A glutamate on a β-strand, set among leucines and valines, stands out in the site studied here on a bacterial iron-binding zinc finger CDGSH type domain-containing protein. The starting design was a 64-residue minibinder with four helices.

Target sequence: MNKITIAKNGPYLITGKTKLVGVINSPGKDGVMQQNTVKTFETQDNYSLCRCGHSKNKPFCDGSHSTAHFDGTETANKAPYLDRVQVEQGDGFELLDDNRCAFGRFCHRKHGVEVWTLTEKSSNPSNKAEAIIGASACPSGRLTALVDSNLVEDEYEAVICVVEDPEKGVSAGLYVRGDVALDSAETGDYEQRNRLALCRCGASANKPFCDGSHVSIGFKDKS

Starting binder sequence: MNAVQFLQALTPDELEEFRAEIRRIKADGGLNTAQKQEEIVAAQLRLGKPNRAEAEFVAEQYFR

Predicted complex (target, then binder):
């Protein structure tokens, strides 16, 4: 079973031989963000990922969380996604939004038009299709389209992505996709999601989830 | 009951009617947010599916 266990004031403990890749987020054609896999990490079946932002061997834990006195207190709301979302009404679908943004910018579509604007103008079928794609592309799972009472989700192989964001000049968090459980030694199980983004910079105010603080602090994978 | 569960419980005709009602309520410049939420509560109760506490939770999910 692919699983992430959050250690109290410590790393993510990865079990089940969960695949780990390095990815780069960069604008593609028309300014739409794309993610490109640039490496596959060789790992043991079980390994540890830095959560504190201080490891000298990122993305892997090296014990720096202890010497840095990392405060990893988890404050994120543990209610299920569908209980946390705000609902925005489109034409024949709803856009669900829990505001848990990782600053991935996949919701910015062709020519900078945002998924919310596309939802408002979704009586145009091209806008509706683009809104649904943009919602599904959100790496944190913040945005989901509900189309004729069905949640739209892409299928993913279970994977943890170590993210770089050269457009912002920073390293970003961890994008987790597919059938990967998330548990905390401190607070118990989180809802299993098909998409989520975890903090690895140590600065999120919504731990364990990324909240864009990696941009604010200029987080770099290489210290 | 959350809003997605409520919407999933509607027939296709009820869903289309409720979507139209949401659009009408949200566009009404004569209502403040609390009044709009109460109108959404009432719309749900007329369908007979949720109790009032559930309908209030659903109505909150339509506002940011």
């Amino acid at each position: 079973m692919n699983k992430i266990t959050i250690a109290k004031n410590g790393p993510y403990l990865i079990t089940g031989k969960t695949k780990l890749v390095g990815v780069i987020n960069s604008p593609g054609k028309d300014g739409v963000m794309q993610q490109n896999t640039v490496k596959t990490f060789e790992t043991q079946d079980n390994y540890s990922l830095c959560r504190c932002g201080h490891s000298k061997n990122k993305p892997f834990c090296d014990g720096s969380h202890s010497t840095a006195h990392f405060d990893g207190t988890e404050t994120a709301n543990k209610a299920p996604y569908l209980d946390r979302v705000q609902v925005e009404q489109g034409d024949g679908f709803e856009l669900l939004d829990d505001n848990r943004c990782a600053f991935g910018r996949f919701c910015h579509r062709k020519h900078g038009v945002e998924v919310w604007t596309l939802t408002e103008k979704s009586s145009n079928p091209s806008n509706k299709a683009e809104a649904i794609i943009g919602a599904s592309a959100c790496p944190s799972g913040r945005l989901t389209a509900l189309v004729d009472s069905n949640l739209v989700e892409d299928e993913y192989e279970a994977v943890i992505c170590v993210v770089e964001d050269p457009e912002k000049g920073v390293s970003a968090g961890l994008y987790v996709r597919g059938d990967v459980a998330l548990d905390s030694a401190e607070t118990g199980d989180y809802e299993q999601r098909n998409r989520l983004a975890l903090c690895r910079c140590g600065a999120s105010a919504n731990k364990p989830f990324c909240d864009g603080s990696h941009v604010s602090i200029g987080f770099k994978d290489k210290s | 009951m959350n809003a997605v569960q409520f919407l999933q419980a509607l027939t296709p005709d009820e869903l289309e009617e409720f979507r139209a009602e949401i659009r009408r309520i949200k566009a009404d410049g004569g209502l403040n947010t609390a009044q709009k939420q109460e109108e959404i509560v009432a719309a749900q109760l007329r369908l007979g599916k949720p109790n009032r506490a559930e309908a209030e939770f659903v109505a909150e999910q339509y506002f940011r």

That glutamate is E94. The site also took in a short target helix (L82 to R84), the stretch from V85 to Q89, a turn containing G90 and G92, the strand residues L96 and L146, and a loop carrying D148 and S149. The binder met it with its N-terminus and helices 1, 2 and 4. Each step altered the best design so far, called the parent. All structures and binding outcomes here were predicted by computer, and none was measured.

## Step 1: N2S/Y62E

N2S/Y62E brought a large predicted loss. In the parent, binder N2 in the N-terminal loop lay against target L82 and hydrogen-bonded to D83, while binder Y62 in helix 4 rested on target V87. The variant could not be placed reliably on the target. Serine has less reach than asparagine, and glutamate replaces a ring with a charge beside a nonpolar residue, so either change could have been responsible. The starting design remained the parent.

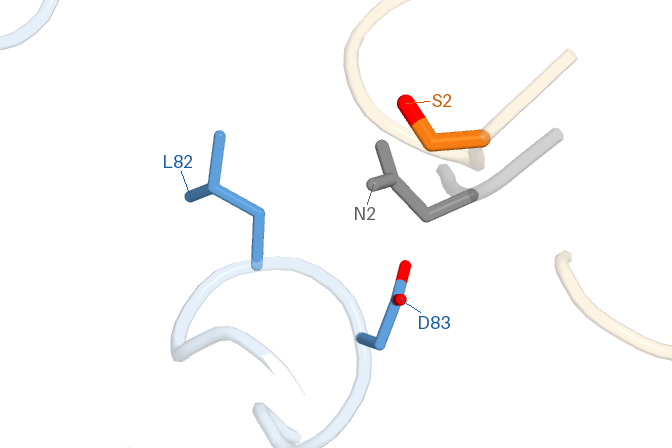
N2S near target L82 and D83, with the variant laid onto the parent's pose; the old side chain is gray, the new one orange and the target's residues blue. Here and below, any dashes link polar atoms that lie close in one sampled model; the text follows the consensus of the predictions, so the two can differ.

## Step 2: I22V

With I22V, predicted binding was essentially unchanged. This helix 2 residue leaned on target Q89 whether it was isoleucine or valine, which suggests that the extra carbon of isoleucine added little. The change was not kept.

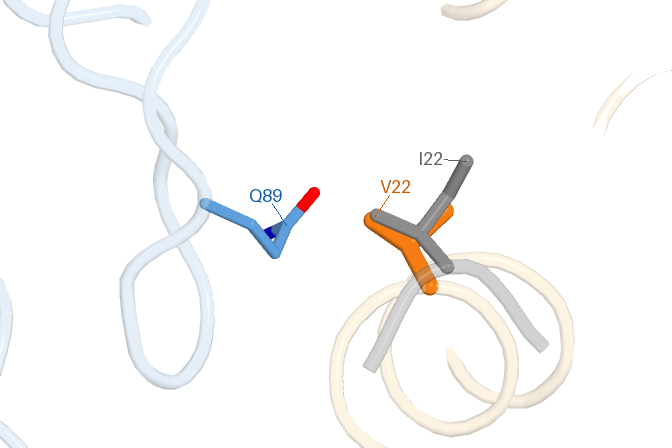
I22V beside target Q89.

## Step 3: R19H

R19H reduced predicted binding. From helix 2, the arginine had lain along target Q89 and G92, hydrogen-bonded to the G92 backbone and formed a salt bridge with E94. Histidine still touched Q89, and it both contacted and hydrogen-bonded to E94, but the G92 contacts and the salt bridge were gone. A shorter, mostly neutral side chain probably could not serve the turn and the carboxylate at once. R19 was retained.

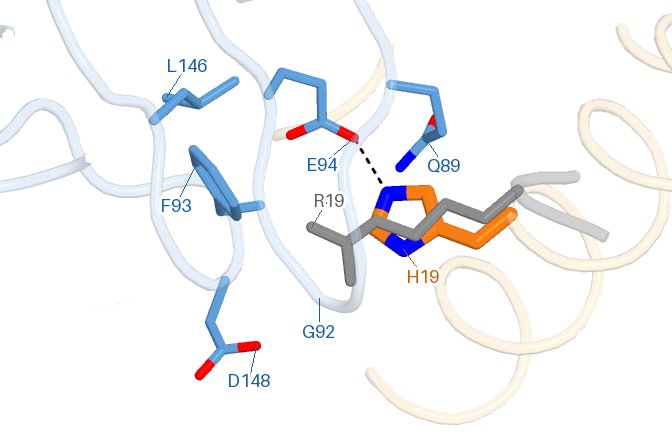
R19H with target Q89, G92, E94 and their neighbors.

## Step 4: L15I

The L15I variant was predicted to bind worse. Both side chains at this helix 2 position only grazed target S149, so the local contacts did not explain the result. Far along the chain, the backbone of binder R64 lost its hydrogen bond to target Q86. Isoleucine branches close to the main chain and may have shifted the packing of the helices. Leucine stayed.

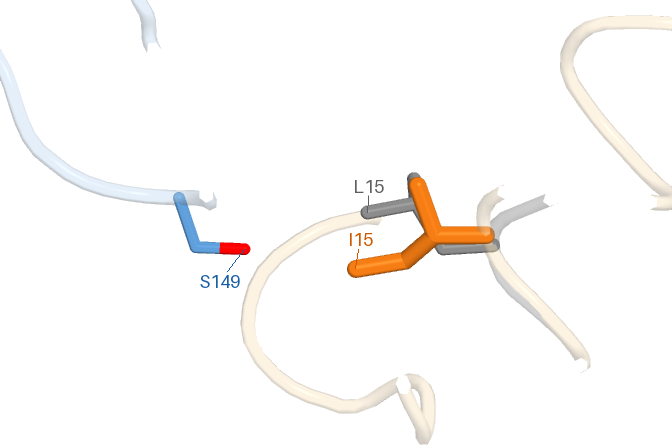
L15I near target S149.

## Step 5: N51T

N51T gave a predicted gain. The position lies in the binder loop before helix 4, and neither asparagine nor threonine made a lasting contact with the target. The interface therefore offered no explanation, although threonine may have suited the loop or the start of the helix better. This variant became the parent.

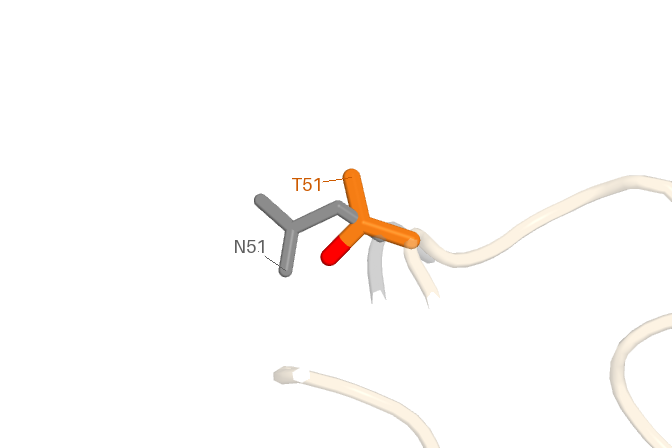
N51T, with no target residue close enough to be drawn.

## Step 6: Q61H

Predicted binding was sharply reduced by Q61H. In helix 4, the glutamine side chain had hydrogen-bonded to the backbone of target L82 and V85, while its own backbone bonded to that of V87. Histidine kept the V85 and V87 bonds and came to rest against D83, but lost the bond to L82. A flexible amide seems able to span these backbone groups in a way that a rigid ring cannot. The change was dropped.

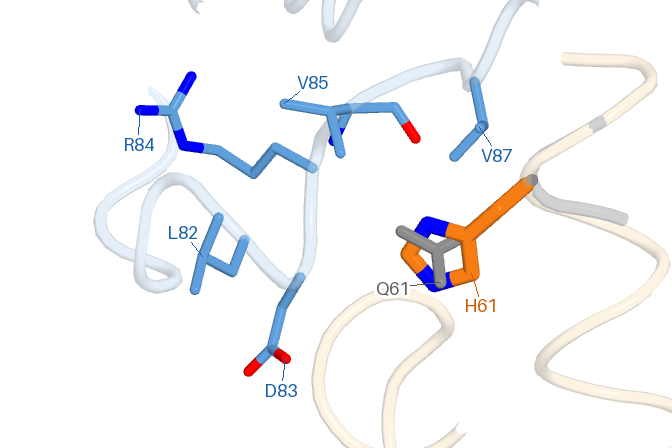
Q61H with target L82, D83, R84, V85 and V87.

## Step 7: I22V

I22V, now made alongside T51, again left predicted binding about level. Valine preserved the contact with target Q89, and the adjacent binder R23 also settled against Q89. That added contact brought no evident benefit, and the parent stayed as it was.

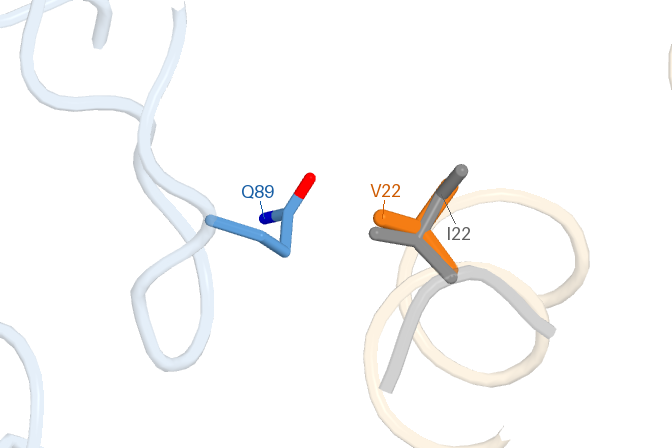
I22V and target Q89 in the design carrying T51.

## Step 8: Q8E

Q8E produced a large predicted loss. Binder Q8, in helix 1, had lain against target S149 and hydrogen-bonded to its backbone; with glutamate, no dependable binding arrangement emerged. The two side chains are nearly the same shape, but glutamate lacks the amide's hydrogen-bond donor and carries a negative charge. Either feature could be unwelcome at a loop that also holds target D148. Q8 was kept.

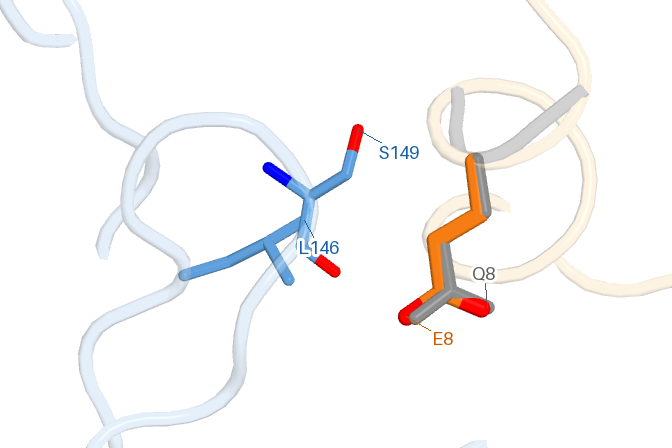
Q8E near target L146 and S149, with the variant laid onto the parent's pose.

## Step 9: Y62F

The Y62F variant was predicted to bind much worse. Phenylalanine sat against target V87 just as tyrosine had, and the missing hydroxyl had made no steady hydrogen bond to the target, so the contacts did not account for the loss. The hydroxyl may have helped to position helix 4 within the binder. An aromatic ring alone appeared insufficient, and tyrosine stayed.

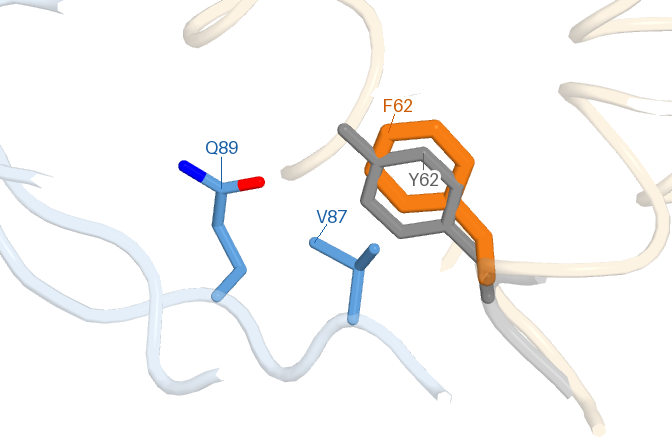
Y62F beside target V87 and Q89.

## Step 10: Q8K/Q61L

Q8K/Q61L greatly reduced predicted binding. The variant had no well-defined position on the target. It lacked both the helix 1 amide that bonded to the backbone of target S149 and the helix 4 amide that bonded to L82 and V85. Leucine has no side-chain group for such bonds, and lysine differs from glutamine in reach and charge. The loss could not be divided between the changes, and neither was kept.

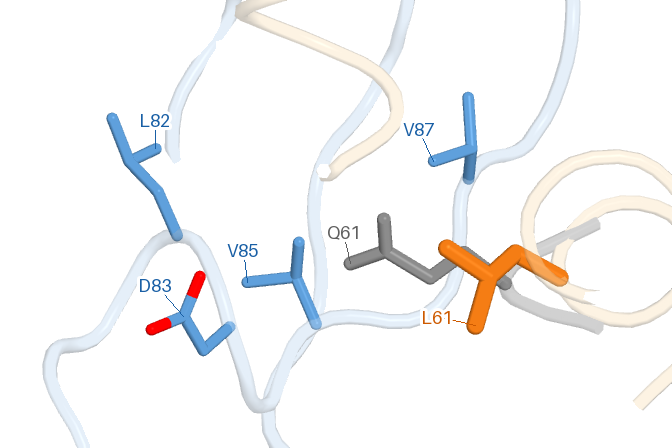
Q61L with target L82, D83, V85 and V87.

## Step 11: I22V/A53E

Predicted binding improved with I22V/A53E. Binder V22 kept the contact with target Q89, and position 53 in helix 4 had no regular target partner as alanine or glutamate. Elsewhere, binder K26 gained a salt bridge with target E88, while binder R64 lost a hydrogen bond to the backbone of D83.

Because I22V alone had been neutral on the same parent, the gain probably came from A53E or from the pairing. Glutamate near the start of a helix can stabilize it, and the new salt bridge may have contributed, but A53E was never tested alone. Both changes were carried forward.

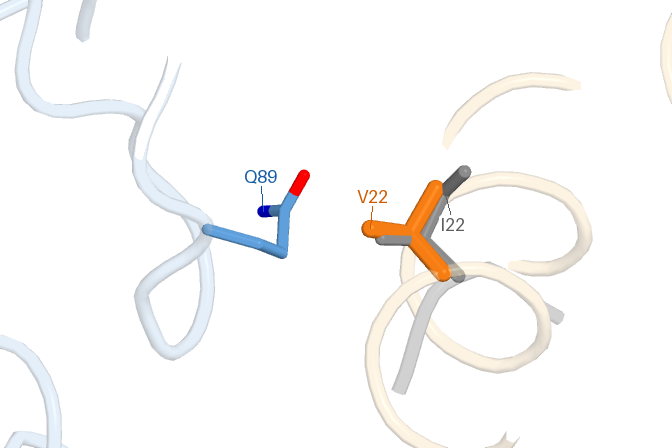
I22V, one of the paired changes, beside target Q89.

## Step 12: R19M

R19M led to a large predicted loss. The model no longer settled on a convincing complex. Methionine is long and flexible enough to mimic the arginine stem that lay along target Q89 and G92, but it cannot supply the bond to the G92 backbone or the charge that paired with E94. Its poor showing suggested that the polar tip mattered, and the change was discarded.

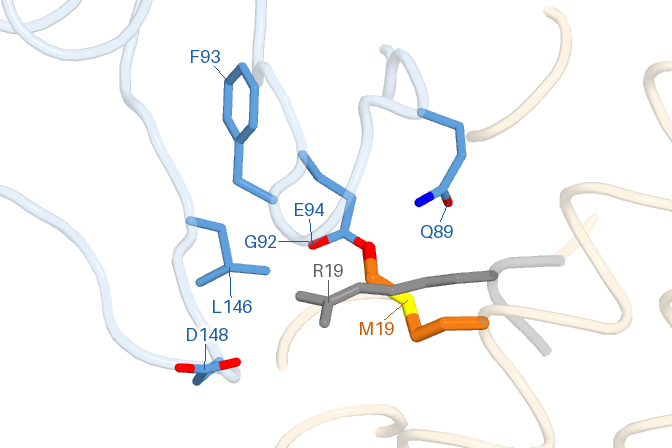
R19M with target Q89, G92, E94 and surrounding residues.

## Step 13: I40L

The I40L variant was predicted to bind better. Position 40 lies in helix 3 and made no sustained contact with the target before or after the change, so any benefit was presumably indirect. Leucine generally favors helices more than isoleucine does and may have fitted the binder's fold better. The variant became the new parent.

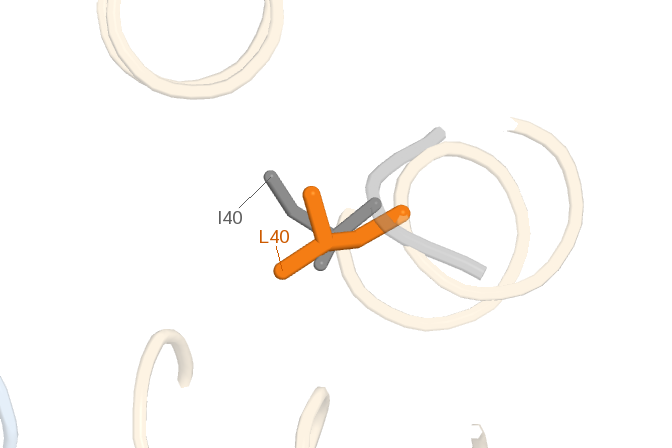
I40L, with no target residue near enough to be shown.

## Step 14: E60N

E60N made no appreciable difference to predicted binding. The glutamate in helix 4 had only brushed target Q86, and asparagine had no steady partner. Other binder residues gained contacts: R19 formed a salt bridge with target D148, and R23 and R64 hydrogen-bonded to the backbone of G90 and V85, respectively. These did not add up to a predicted gain, and E60 stayed.

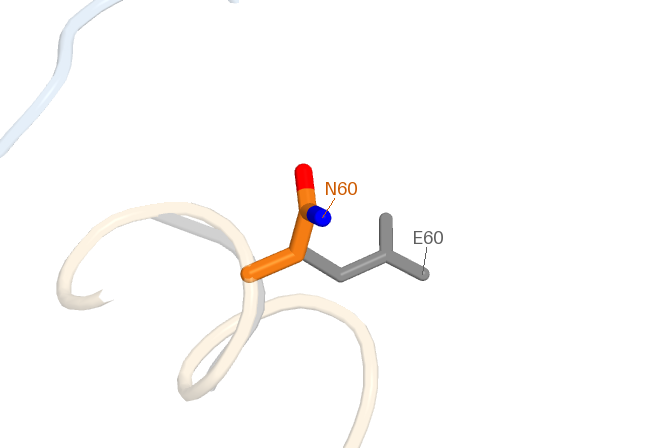
E60N, with no target residue within drawing distance.

## Step 15: V4L/E56D

A predicted loss followed V4L/E56D. In helix 1, binder V4 had nestled against target L82, L96 and L146. Leucine kept L82 and L146 but exchanged L96 for S149 and L151, and binder Q8 no longer lay snugly against S149. The larger side chain may have fitted this nonpolar patch less well. Position 56 in helix 4 stayed clear of the target, but aspartate is a poorer helix former than glutamate and could share the blame. Neither change was adopted.

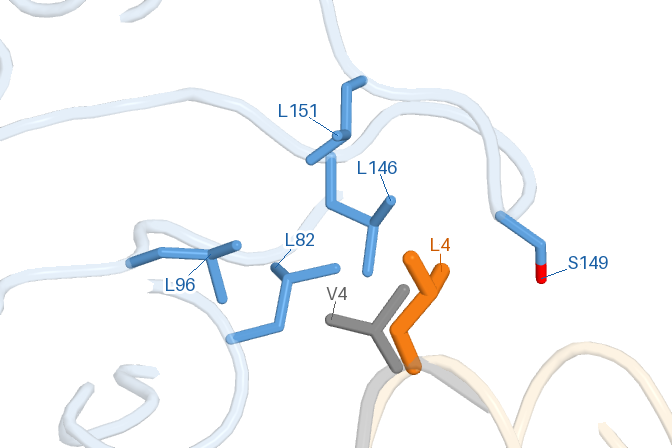
V4L among target L82, L96, L146, S149 and L151.

## Step 16: N2D

N2D lowered predicted binding. Aspartate still lay against target L82, but the hydrogen bond to D83 gave way to a close approach of like charges. Repulsion between the carboxylates, together with the lost bond, was the likely cause. Binder R19 gained a salt bridge with target D148, which evidently did not compensate, and N2 was retained.

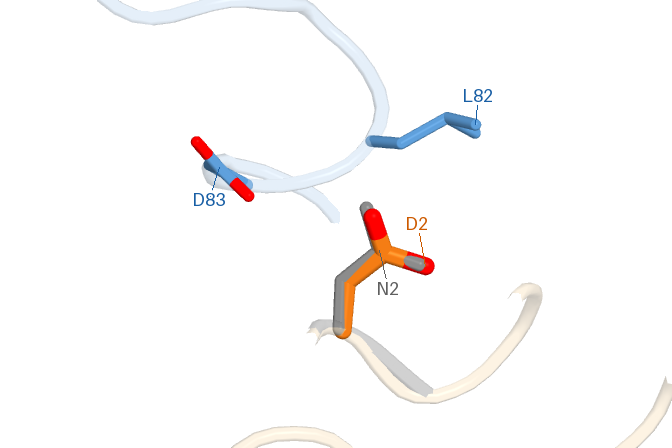
N2D next to target L82 and D83.

## Step 17: R19L

With R19L, predicted binding fell steeply. No trustworthy placement on the target was found. Like methionine, leucine could neither bond to the backbone of target G92 nor pair with E94. Histidine, which had kept a hydrogen bond to E94, had cost less on an earlier parent, consistent with a need for polar contacts here. Arginine remained.

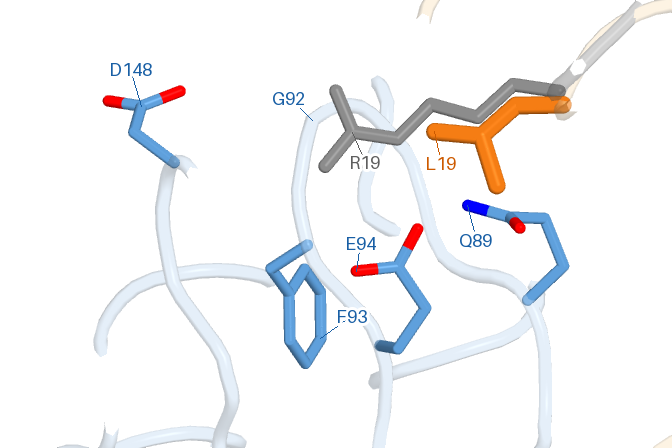
R19L near target Q89, G92, E94 and D148, with the variant laid onto the parent's pose.

## Step 18: E60Q

E60Q left predicted binding much as it was. Glutamine lost the faint contact with target Q86. Elsewhere, the backbone of binder L7 hydrogen-bonded to target S149 and binder R19 paired with D148, while binder E16 came close to the like charge of D148. As with asparagine, position 60 appeared to matter little, and the change was not kept.

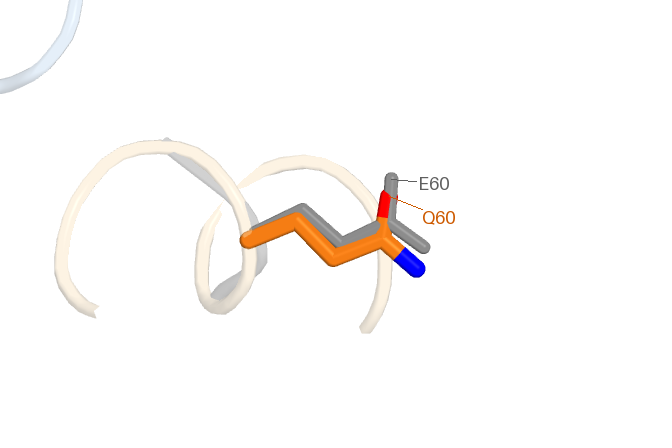
E60Q, with no target residue close enough to appear.

## The final design and what the target favors

The best design was the one from step 13, carrying I22V/I40L/N51T/A53E. It was predicted to bind far better than the start, and its interface was modelled with confidence.

Final binder sequence: MNAVQFLQALTPDELEEFRAEVRRIKADGGLNTAQKQEELVAAQLRLGKPTREEAEFVAEQYFR

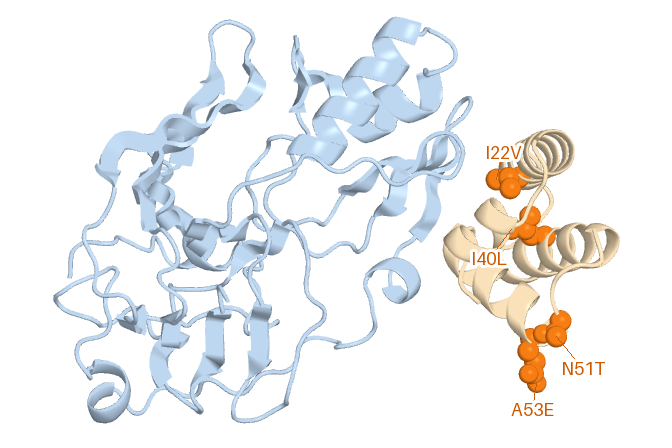
The final complex, with the target in pale blue, the binder in pale orange and the side chains that differ from the start as orange spheres.

The predictions favored keeping the binder's original polar anchors. Position 19 preferred arginine, long and charged enough to pair with target E94 while bonding to the G92 backbone. Positions 8 and 61 preferred glutamine, whose neutral amide bonded to the target backbone at S149 and at L82 and V85, respectively. Position 2 preferred asparagine to an acid beside target D83.

Around these anchors, the favored design placed V4 in the patch of target L82, L96 and L146, although leucine there was tried only with another change. Binder L7 lay against target E94, F57 against D83 and R64 against Q86, and K26 paired with E88; none of these was varied. Position 62 preferred tyrosine against target V87, hydroxyl included. Position 22 accepted valine or isoleucine against target Q89, and position 60 tolerated either amide.

The predictions argued against nonpolar residues at position 19, acids at 2 and 8, histidine at 19 and 61, and even the conservative L15I and Y62F. Every predicted gain involved a position with no steady target contact, suggesting that this site is best approached by preserving the anchoring side chains and refining the fold that presents them.